# Antibody against an ATP-binding protein: design notes

## The surface and the starting design

The antibody covers one face of an ATP-binding protein, whose sequence here may be a single domain. Small alanines line a helix there, with glutamates around them; beside it lie a loop carrying a lysine and a proline, and strands that offer valine, asparagine and arginine. Structures and outcomes alike are computed, and every binding effect described here is a prediction, not a measurement.

Target sequence: MDIELGIQNVARAVTFSTEESAEAVNATISAAVAENKPIVLNDDKGRRIIVPAGALGYAIVGSETKHAVGFGAL

Starting antibody, heavy then light variable domain: VH: QVQLQQSGPEVVKPGASVKMSCKASGYDFKYFRMHWVRQKPGQGLDWIGYIYSYKGEEDYDEKFKGKATLTSDTSTSTAYMELSSLRSEDTAVYYCARGYRTIFSLSPLDYWGQGTLVTVSS VL: DIVMTQSPDSLAVSLGERVTMNCKSSQSLYKSFGDINELAWYQQKPGQSPKLLIYWGSYRDSGVPDRFSGSGSGTDFTLTISSVQAEDVAVYYCQQSLSGLTFGGGTKLEIK

Computed backbone of the complex, before any changes:
Amino acid sequence: MDIELGIQNVARAVTFSTEESAEAVNATISAAVAENKPIVLNDDKGRRIIVPAGALGYAIVGSETKHAVGFGAL
Amino acid sequence: QVQLQQSGPEVVKPGASVKMSCKASGYDFKYFRMHWVRQKPGQGLDWIGYIYSYKGEEDYDEKFKGKATLTSDTSTSTAYMELSSLRSEDTAVYYCARGYRTIFSLSPLDYWGQGTLVTVSS
Amino acid sequence: DIVMTQSPDSLAVSLGERVTMNCKSSQSLYKSFGDINELAWYQQKPGQSPKLLIYWGSYRDSGVPDRFSGSGSGTDFTLTISSVQAEDVAVYYCQQSLSGLTFGGGTKLEIK
Repeated sequence: MDIELGIQNVARAVTFSTEESAEAVNATISAAVAENKPIVLNDDKGRRIIVPAGALGYAIVGSETKHAVGFGAL
Repeated sequence: QVQLQQSGPEVVKPGASVKMSCKASGYDFKYFRMHWVRQKPGQGLDWIGYIYSYKGEEDYDEKFKGKATLTSDTSTSTAYMELSSLRSEDTAVYYCARGYRTIFSLSPLDYWGQGTLVTVSS
Repeated sequence: DIVMTQSPDSLAVSLGERVTMNCKSSQSLYKSFGDINELAWYQQKPGQSPKLLIYWGSYRDSGVPDRFSGSGSGTDFTLTISSVQAEDVAVYYCQQSLSGLTFGGGTKLEIK
């Protein structure tokens, strides 16, 4: 499942894939935002993705990869 | 708001079992680990274990294996701990506490219940 | 297993004083990925449940007053209260979360 996190004052979004369900990721992000805590997520390569409290601009939580990078635009 | 409401105090005889509850509200219960911590009178904190309802996972500190059993009911957002074969030295306050969600750490315990006093009297 | 040692066992200070207390782990708690330490500090006021103060070595939990700060890395950690208030009377516990959870023995803070 693909995730995109927009960071306040940062032009390039953070993108990664995870084996976590969309519901689990939504619960994590929603709790962190509501409670003013860091977002901590894990990608499918065993990396920890940490977004400091208050830094998130937006989140896009996908159910699957729909588009290849560079599709049609290049 | 995140709240953890624990069941009331228990007075039991040596050899008995007790089952206590911890009802969570204000967040999506199954996606966060619920930990249990013992505090004997006038003493520090001992980690017992956790249950992670989403993955069906549980883990125990070695000294509580066979003593504590952790279960949960996601439909009621309630975690349970059963303590068996109680002795006078098991008299303590037992806390539930939410683990902050992360894969790589067992996490800081960011919200705590009010504690359940278990008194084992002879 | 990881042993957590806190010092001093107790201390008494005047209102407004700066206080430091120490926590030492038998193993490094540092994680290079994320640049964090798996170390937390808790406050337990008389008759109350523990309350999280500091996590990942130095991050203050939401709603915790600025006078509380955590520092250190690896095996040596410090909790500092910059100006002690009357409501800070409590026992303070450190806790590692690298392998299981282990609490230190606590440091009792009193006002003299």

H: marks the heavy chain and L: the light chain; residues count sequentially along each chain. In the starting model, H:Tyr31 and H:Phe32 lie on the helix at target Ala24, Ala27 and Ala31. CDR-H3 spans the middle, from target Glu20 to Lys37 and Asn42. The light chain covers target Pro38, Val40 and Arg48. This design is the first reference.

## 1. H:Tyr31Thr

Following H:Tyr31Thr, binding to the target is predicted to be sharply reduced, and the reference stays. H:Tyr31, in CDR-H1, packs against target Glu23, Ala24 and Ala27. The model cannot place the threonine reliably. Threonine is small and has no ring, so it probably cannot cover the alanine surface that tyrosine covers.

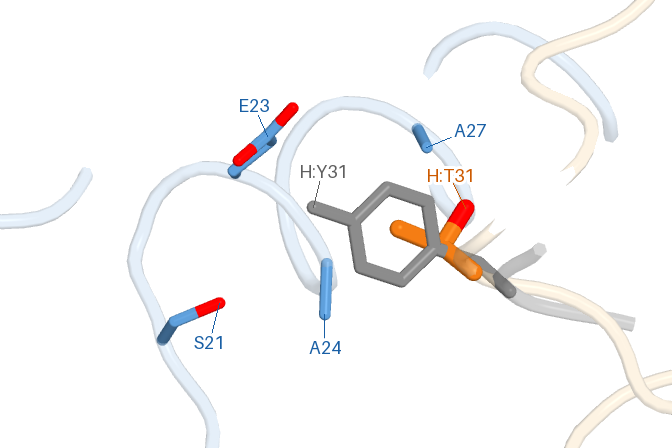
Close-up of H:Tyr31Thr, with the old side chain in gray, the new one in orange and target Ser21, Glu23, Ala24 and Ala27 in blue. Here and below, any dashes link polar atoms that lie close in one sampled model; only those that persist from model to model count as bonds in the text.

## 2. L:Phe33Gly

Binding-wise, the L:Phe33Gly variant is predicted to be improved, and it becomes the reference. In CDR-L1, L:Phe33 packs on target Arg47 and Arg48; glycine only grazes Arg48. A contact is lost, yet the prediction improves. Perhaps a large hydrophobic ring is a poor partner for two positively charged arginines.

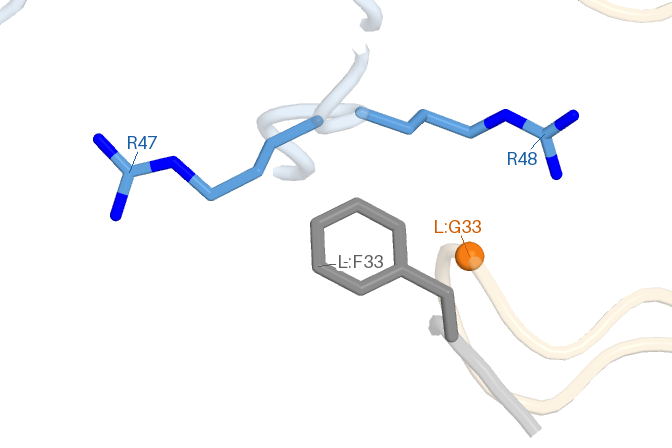
Close-up of L:Phe33Gly, with target Arg47 and Arg48.

## 3. H:Phe32Trp with H:Tyr54Phe

The paired H:Phe32Trp and H:Tyr54Phe mutations are predicted to compromise affinity for the target, so the reference stays. In CDR-H1, H:Trp32 keeps the packing on target Ala31 and adds Ala27. In CDR-H2, H:Tyr54 hydrogen-bonds to target Ser21, while phenylalanine has no lasting contact. The missing hydroxyl may be the cost, but the pair does not separate the two effects.

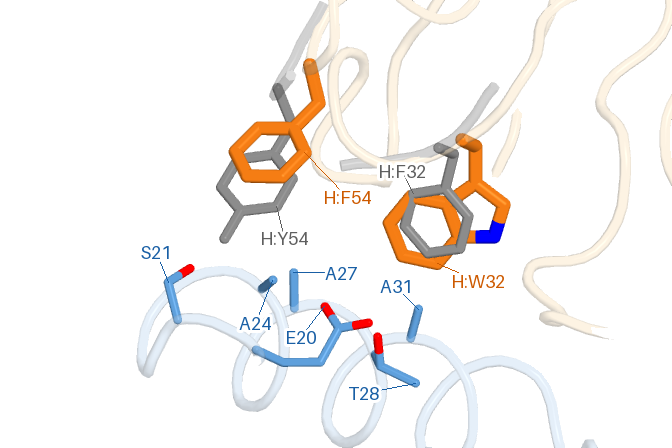
Close-up of H:Phe32Trp and H:Tyr54Phe, with target Glu20, Ser21, Ala24, Ala27, Thr28 and Ala31.

## 4. H:Ile103Val with L:Gly33Thr

Following H:Ile103Val and L:Gly33Thr, binding to the target is predicted to be essentially unaltered, and the reference stays. H:Ile103, in CDR-H3, packs on target Asn42 and bonds to it through its own backbone. Valine loses that bond, keeps the packing and also reaches target Glu20. L:Thr33 packs on target Arg47 and Arg48, where glycine barely reached. Both swaps are modest in size, which may be why little changes.

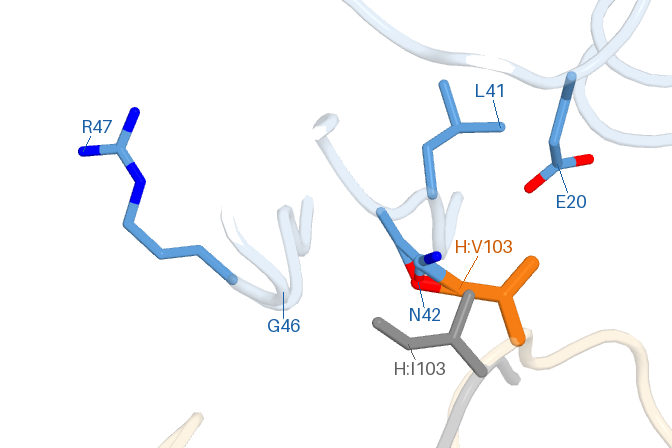
Close-up of H:Ile103Val, with target Glu20, Leu41, Asn42, Gly46 and Arg47.

## 5. H:Tyr31Arg with H:Tyr54Phe and L:Ile36Val

Binding-wise, the variant carrying H:Tyr31Arg, H:Tyr54Phe and L:Ile36Val is predicted to be severely impaired, and the reference stays. It gives up tyrosine's packing on target Glu23, Ala24 and Ala27, the hydrogen bond from H:Tyr54 to target Ser21, and the packing of L:Ile36, in CDR-L1, on target Arg48. None of the three replacements has a dependable position in the model. The absent ring at H:31 is a plausible contributor, though the blame cannot be divided.

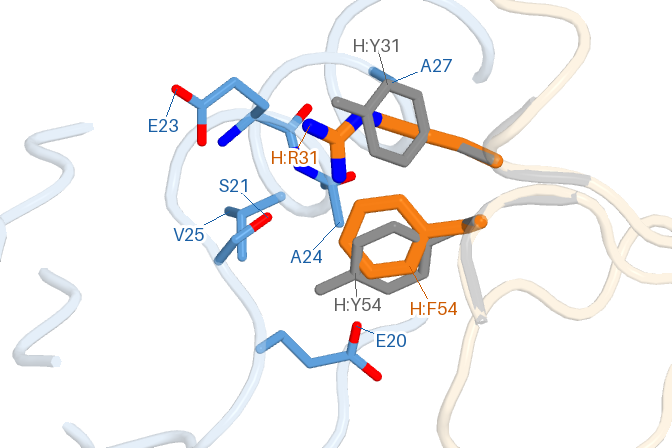
Close-up of H:Tyr31Arg and H:Tyr54Phe, the variant laid onto the earlier design's pose, with target Glu20, Ser21, Glu23, Ala24, Val25 and Ala27.

## 6. H:Tyr111Met

The H:Tyr111Met mutation is predicted to compromise affinity for the target, and the reference stays. H:Tyr111, late in CDR-H3, packs on target Lys37; methionine touches it only lightly. An aromatic ring is a favorable neighbor for a positive charge, and methionine has none, which may explain the loss.

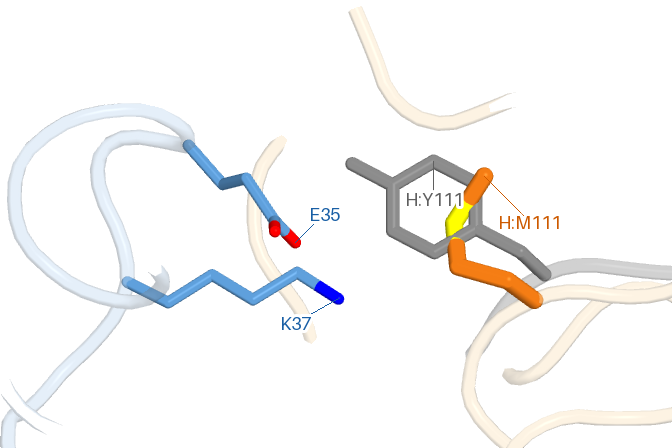
Close-up of H:Tyr111Met, with target Glu35 and Lys37.

## 7. H:Tyr27Ala with H:Ile103Trp

Following H:Tyr27Ala and H:Ile103Trp, binding to the target is predicted to be reduced, and the reference stays. H:Tyr27, in CDR-H1, makes a faint contact with target Glu35 that alanine loses. H:Trp103 spreads over target Glu20, Ala24, Val25, Thr28, Leu41 and Asn42, but the backbone bond to Asn42 goes. Nearby, H:Tyr54 and H:Lys55 now engage Glu20, while H:Val2 and H:Phe32 let go of target Glu35 and Ala31. The broad new contact does not explain the poorer result; tryptophan's bulk may cost more than it returns.

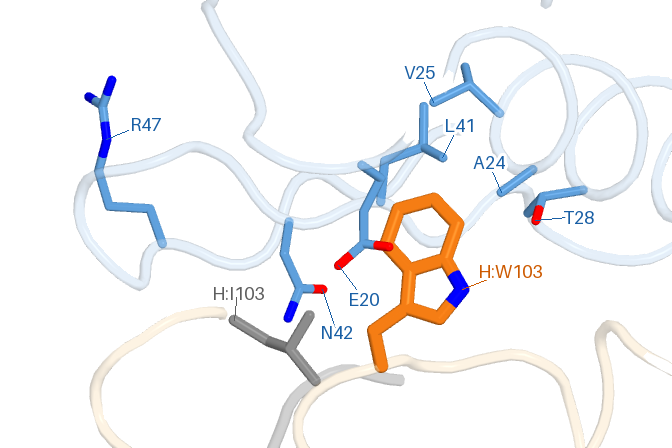
Close-up of H:Ile103Trp, with target Glu20, Ala24, Val25, Thr28, Leu41, Asn42 and Arg47.

## 8. H:Arg101Gln with L:Asp61Gly

Binding-wise, the variant with H:Arg101Gln and L:Asp61Gly is predicted to be impaired, and the reference stays. H:Arg101, in CDR-H3, forms a salt bridge with target Glu20 and a hydrogen bond to Thr28; glutamine merely brushes Val40. In CDR-L2, L:Asp61 forms a salt bridge with target Lys37, and glycine offers nothing there. H:Tyr100 also loses its hydrogen bond to the backbone of target Pro38. Two opposite-charge pairings vanish without replacement, a likely cause, though the variant cannot say which matters more.

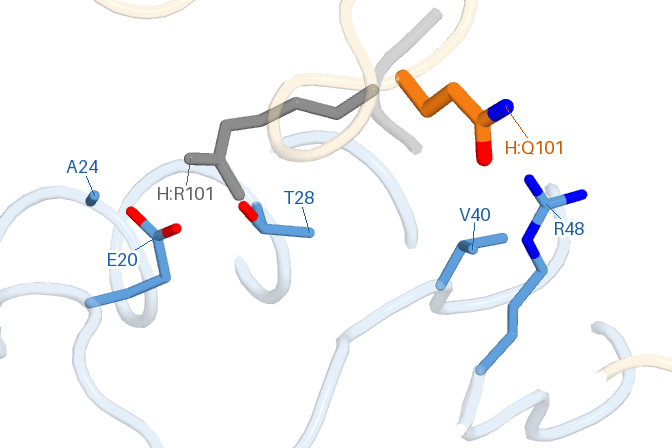
Close-up of H:Arg101Gln, with target Glu20, Ala24, Thr28, Val40 and Arg48.

## 9. H:Tyr100Phe

The H:Tyr100Phe mutation is predicted to spare affinity for the target, leaving it about the same, and the reference stays. H:Tyr100, in CDR-H3, packs on target Lys37 and Val40, and its side chain bonds to the backbone of Pro38. Phenylalanine keeps only the packing on Lys37. Elsewhere H:Tyr31 gains a hydrogen bond to target Glu23, and L:Trp56 settles on Pro38. The ring seems to matter more here than the hydroxyl.

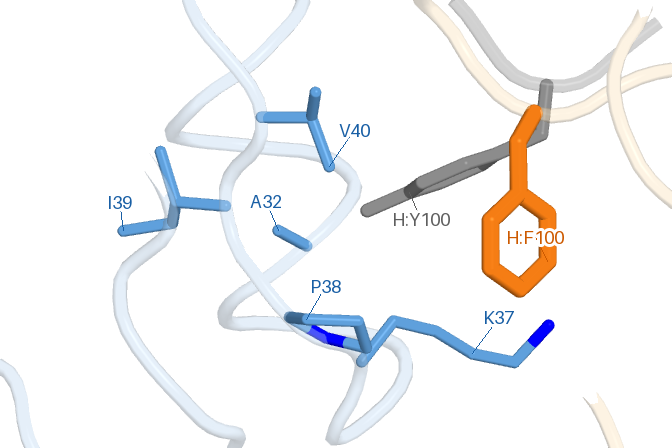
Close-up of H:Tyr100Phe, with target Ala32, Lys37, Pro38, Ile39 and Val40.

## 10. H:Tyr27Asn with H:Tyr31Met

Following H:Tyr27Asn and H:Tyr31Met, binding to the target is predicted to be reduced, and the reference stays. H:Met31 still packs on target Glu23, Ala24 and Ala27, as tyrosine does. H:Asn27 loses the faint touch on target Glu35. H:Lys30 gains a salt bridge with target Glu23, but H:Asp28 now sits near that same negative charge. H:Arg101 adds a hydrogen bond to the backbone of Ala24. These contacts do not settle the matter; the lost aromatic character at H:31 is one candidate.

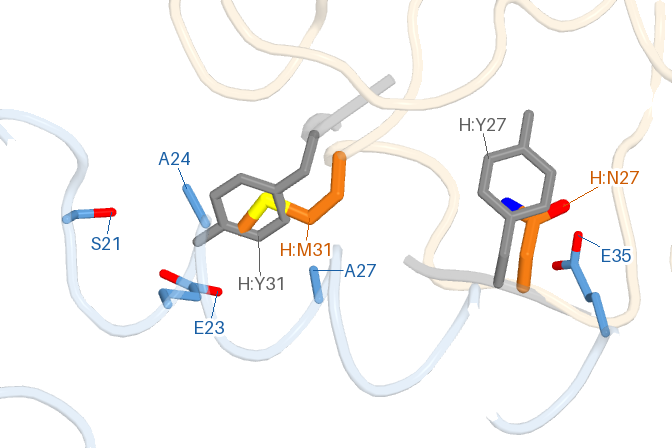
Close-up of H:Tyr31Met and H:Tyr27Asn, with target Ser21, Glu23, Ala24, Ala27 and Glu35.

## 11. H:Phe32Ile with H:Tyr100Arg

Binding-wise, the variant with H:Phe32Ile and H:Tyr100Arg is predicted to be severely impaired, and the reference stays. H:Phe32 packs on target Ala31; H:Tyr100 packs on Lys37 and Val40 and bonds to the backbone of Pro38. Neither replacement can be positioned with any certainty. Arginine brings a positive charge to a spot beside target Lys37, so repulsion may contribute, but the loss of H:Phe32 is not ruled out.

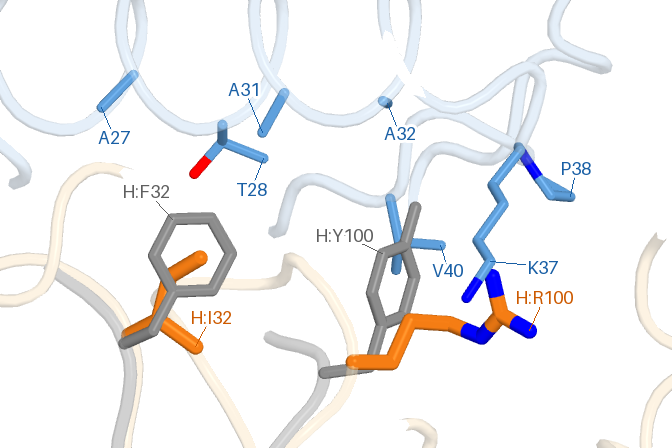
Close-up of H:Tyr100Arg and H:Phe32Ile, with target Ala27, Thr28, Ala31, Ala32, Lys37, Pro38 and Val40.

## 12. H:Arg101Pro with H:Ile103Leu

The joint H:Arg101Pro and H:Ile103Leu mutations are predicted to boost affinity for the target, and this variant becomes the reference. H:Arg101 gives up its salt bridge with target Glu20 and its bond to Thr28; proline only skims Thr28 and Val40. H:Leu103 leaves target Asn42 and packs on Glu20, Ala24 and Val25. H:Lys55 now forms a salt bridge with Glu20, H:Tyr54 hydrogen-bonds to it, and H:Thr102 packs on Val40. Leucine's hydrophobic side chain probably suits the alanine and valine, but the two mutations are not tested apart.

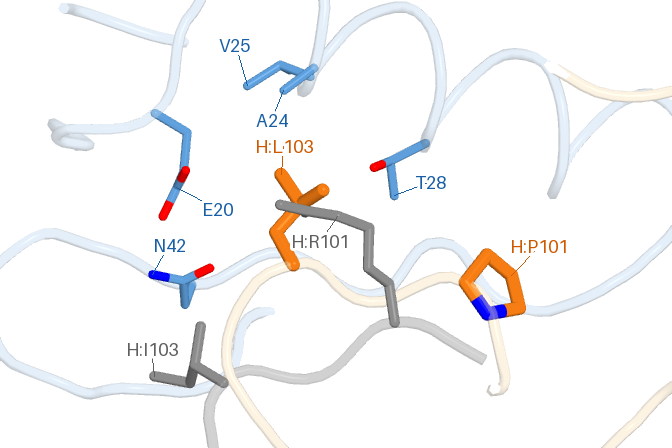
Close-up of H:Ile103Leu and H:Arg101Pro, the old binder laid onto the new pose, with target Glu20, Ala24, Val25, Thr28 and Asn42.

## 13. H:Tyr100Phe with H:Phe104Gly and L:Gly33Asp

Following H:Tyr100Phe, H:Phe104Gly and L:Gly33Asp, binding to the target is predicted to be enhanced, and this variant becomes the reference. H:Phe100 packs on target Lys37 and Pro38, without tyrosine's side-chain bond or its contact with Val40. H:Phe104, in CDR-H3, packs on target Asn42 and Arg48; glycine hardly meets Asn42. L:Asp33 forms a salt bridge with Arg48, where glycine had no hold. H:Leu103 gains a backbone-to-backbone bond with Val40 and packing on Leu41, while L:Ser62 loses its bond to the backbone of Glu35. The new opposite-charge pair is a reasonable source of the gain, though not an isolated one.

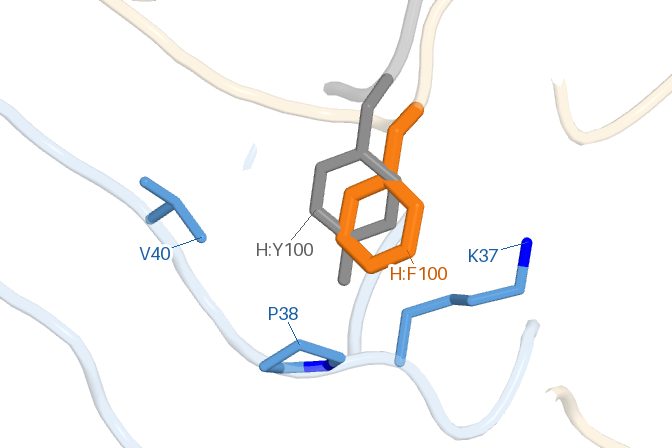
Close-up of H:Tyr100Phe, with target Lys37, Pro38 and Val40.

## 14. H:Tyr31Leu with H:Arg98Met and L:Ile36Val

Binding-wise, the variant with H:Tyr31Leu, H:Arg98Met and L:Ile36Val is predicted to be severely impaired, and the reference stays. H:Leu31 keeps target Ala24 but loses Glu23 and Ala27. H:Arg98, in CDR-H3, forms a salt bridge with target Glu35 despite lying near Lys37; methionine reaches neither. L:Val36 makes only slight contacts, as isoleucine does. H:Phe32 also leaves target Ala31, while H:Tyr111 gains a hydrogen bond to Glu35. The shrunken contact at H:31 is a likely contributor, without proof that it dominates.

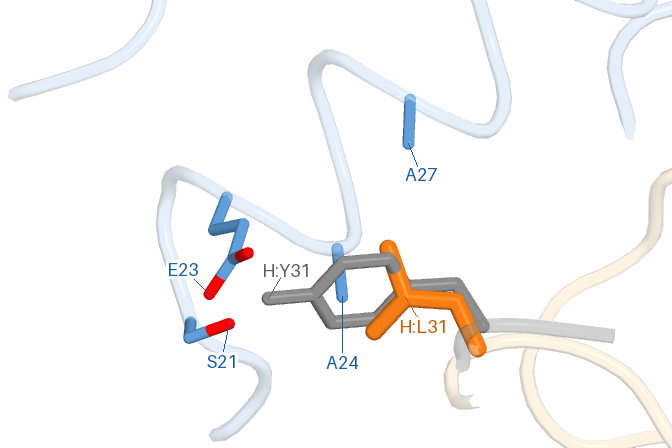
Close-up of H:Tyr31Leu, with target Ser21, Glu23, Ala24 and Ala27.

## 15. H:Arg98Ile with H:Phe100Trp

The H:Arg98Ile and H:Phe100Trp mutations together are predicted to spare affinity for the target, which stays about the same, as does the reference. H:Ile98 loses the salt bridge with target Glu35, along with the arginine's uneasy closeness to Lys37. H:Trp100 keeps the packing on Lys37 and Pro38 and adds a side-chain hydrogen bond to the Pro38 backbone. H:Pro101 gains packing on Thr28, and H:Phe32 loses Ala31. Tryptophan's added bond may offset the lost salt bridge.

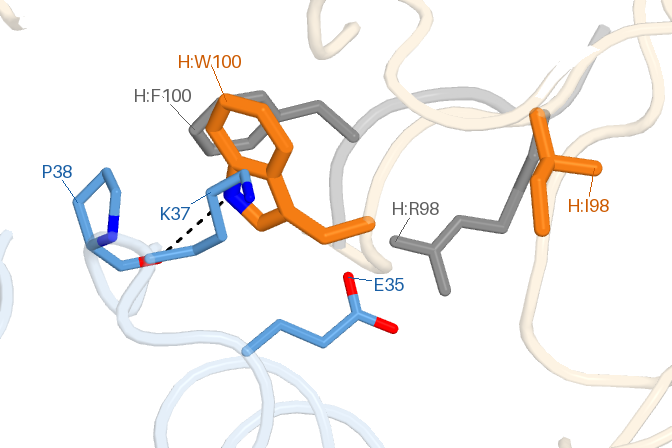
Close-up of H:Phe100Trp and H:Arg98Ile, with target Glu35, Lys37 and Pro38.

## 16. H:Tyr31Leu with H:Asp110Trp and L:Lys31Phe

Following H:Tyr31Leu, H:Asp110Trp and L:Lys31Phe, binding to the target is predicted to be sharply reduced, and the reference stays. H:Leu31 holds target Ala24 and Ala27 but not Glu23. H:Asp110, in CDR-H3, forms a salt bridge with target Lys37; tryptophan only packs there. L:Phe31, in CDR-L1, packs on Arg48, which lysine barely met. H:Tyr54 loses its bond to the Ser21 backbone, and H:Leu103 its backbone bond with Val40. Losing the negative charge opposite Lys37 may hurt, but three mutations share the result.

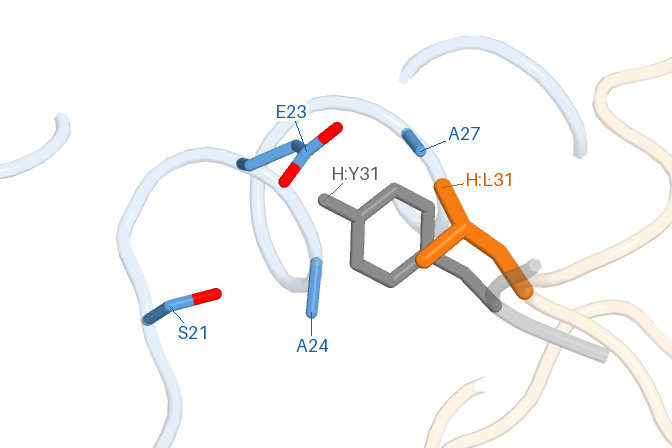
Close-up of H:Tyr31Leu, with target Ser21, Glu23, Ala24 and Ala27.

## The final design

The best design is the variant from section 13, predicted to bind far better than the starting antibody. It carries H:Tyr100Phe, H:Arg101Pro, H:Ile103Leu, H:Phe104Gly and L:Phe33Asp.

Final antibody, heavy then light variable domain: VH: QVQLQQSGPEVVKPGASVKMSCKASGYDFKYFRMHWVRQKPGQGLDWIGYIYSYKGEEDYDEKFKGKATLTSDTSTSTAYMELSSLRSEDTAVYYCARGFPTLGSLSPLDYWGQGTLVTVSS VL: DIVMTQSPDSLAVSLGERVTMNCKSSQSLYKSDGDINELAWYQQKPGQSPKLLIYWGSYRDSGVPDRFSGSGSGTDFTLTISSVQAEDVAVYYCQQSLSGLTFGGGTKLEIK

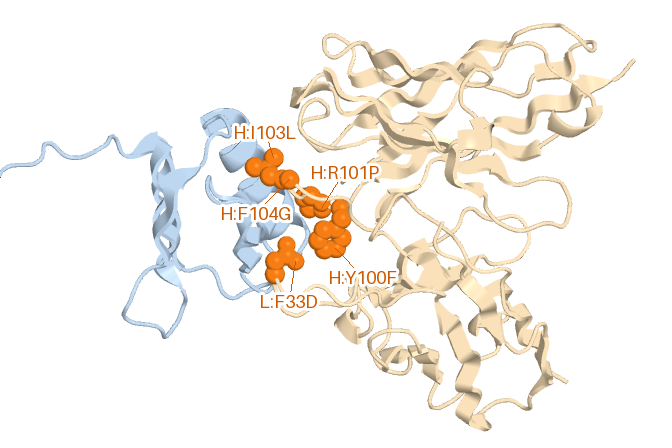
The whole final complex, target in pale blue and binder in pale orange, with the side chains that differ from the start as orange spheres.

## What this target wants from a binder

The predictions favor an aromatic residue against the alanine helix. H:Tyr31 is the clearest case: threonine alone is costly, and every variant with arginine, methionine or leucine there also falls behind, though with other mutations present. H:Phe32 is best kept, on weaker evidence.

Beside target Lys37 and Pro38, H:100 calls for an aromatic ring. Phenylalanine matches tyrosine, tryptophan holds level in a pair, and arginine appears in a poor one. H:Tyr111 also deserves to stay. Negative charges at H:Asp110 and L:Asp61 suit Lys37, though their losses were never tested alone.

At H:103, a mid-sized hydrophobic residue seems right: leucine features in a gain, valine in a neutral pair and tryptophan in a loss. Target Glu20 welcomes a positive partner, and H:Lys55 can fill that role once H:Arg101 is gone. H:Arg98 pairs with target Glu35, but its loss can be tolerated, at least alongside H:Trp100.

Near target Arg48, L:33 should avoid phenylalanine; glycine is predicted to be better, and aspartate, with its opposite charge, is part of the best design. Above all, contact alone is a poor guide: the predictions favor side chains whose size and charge suit their neighbors over those that simply touch more.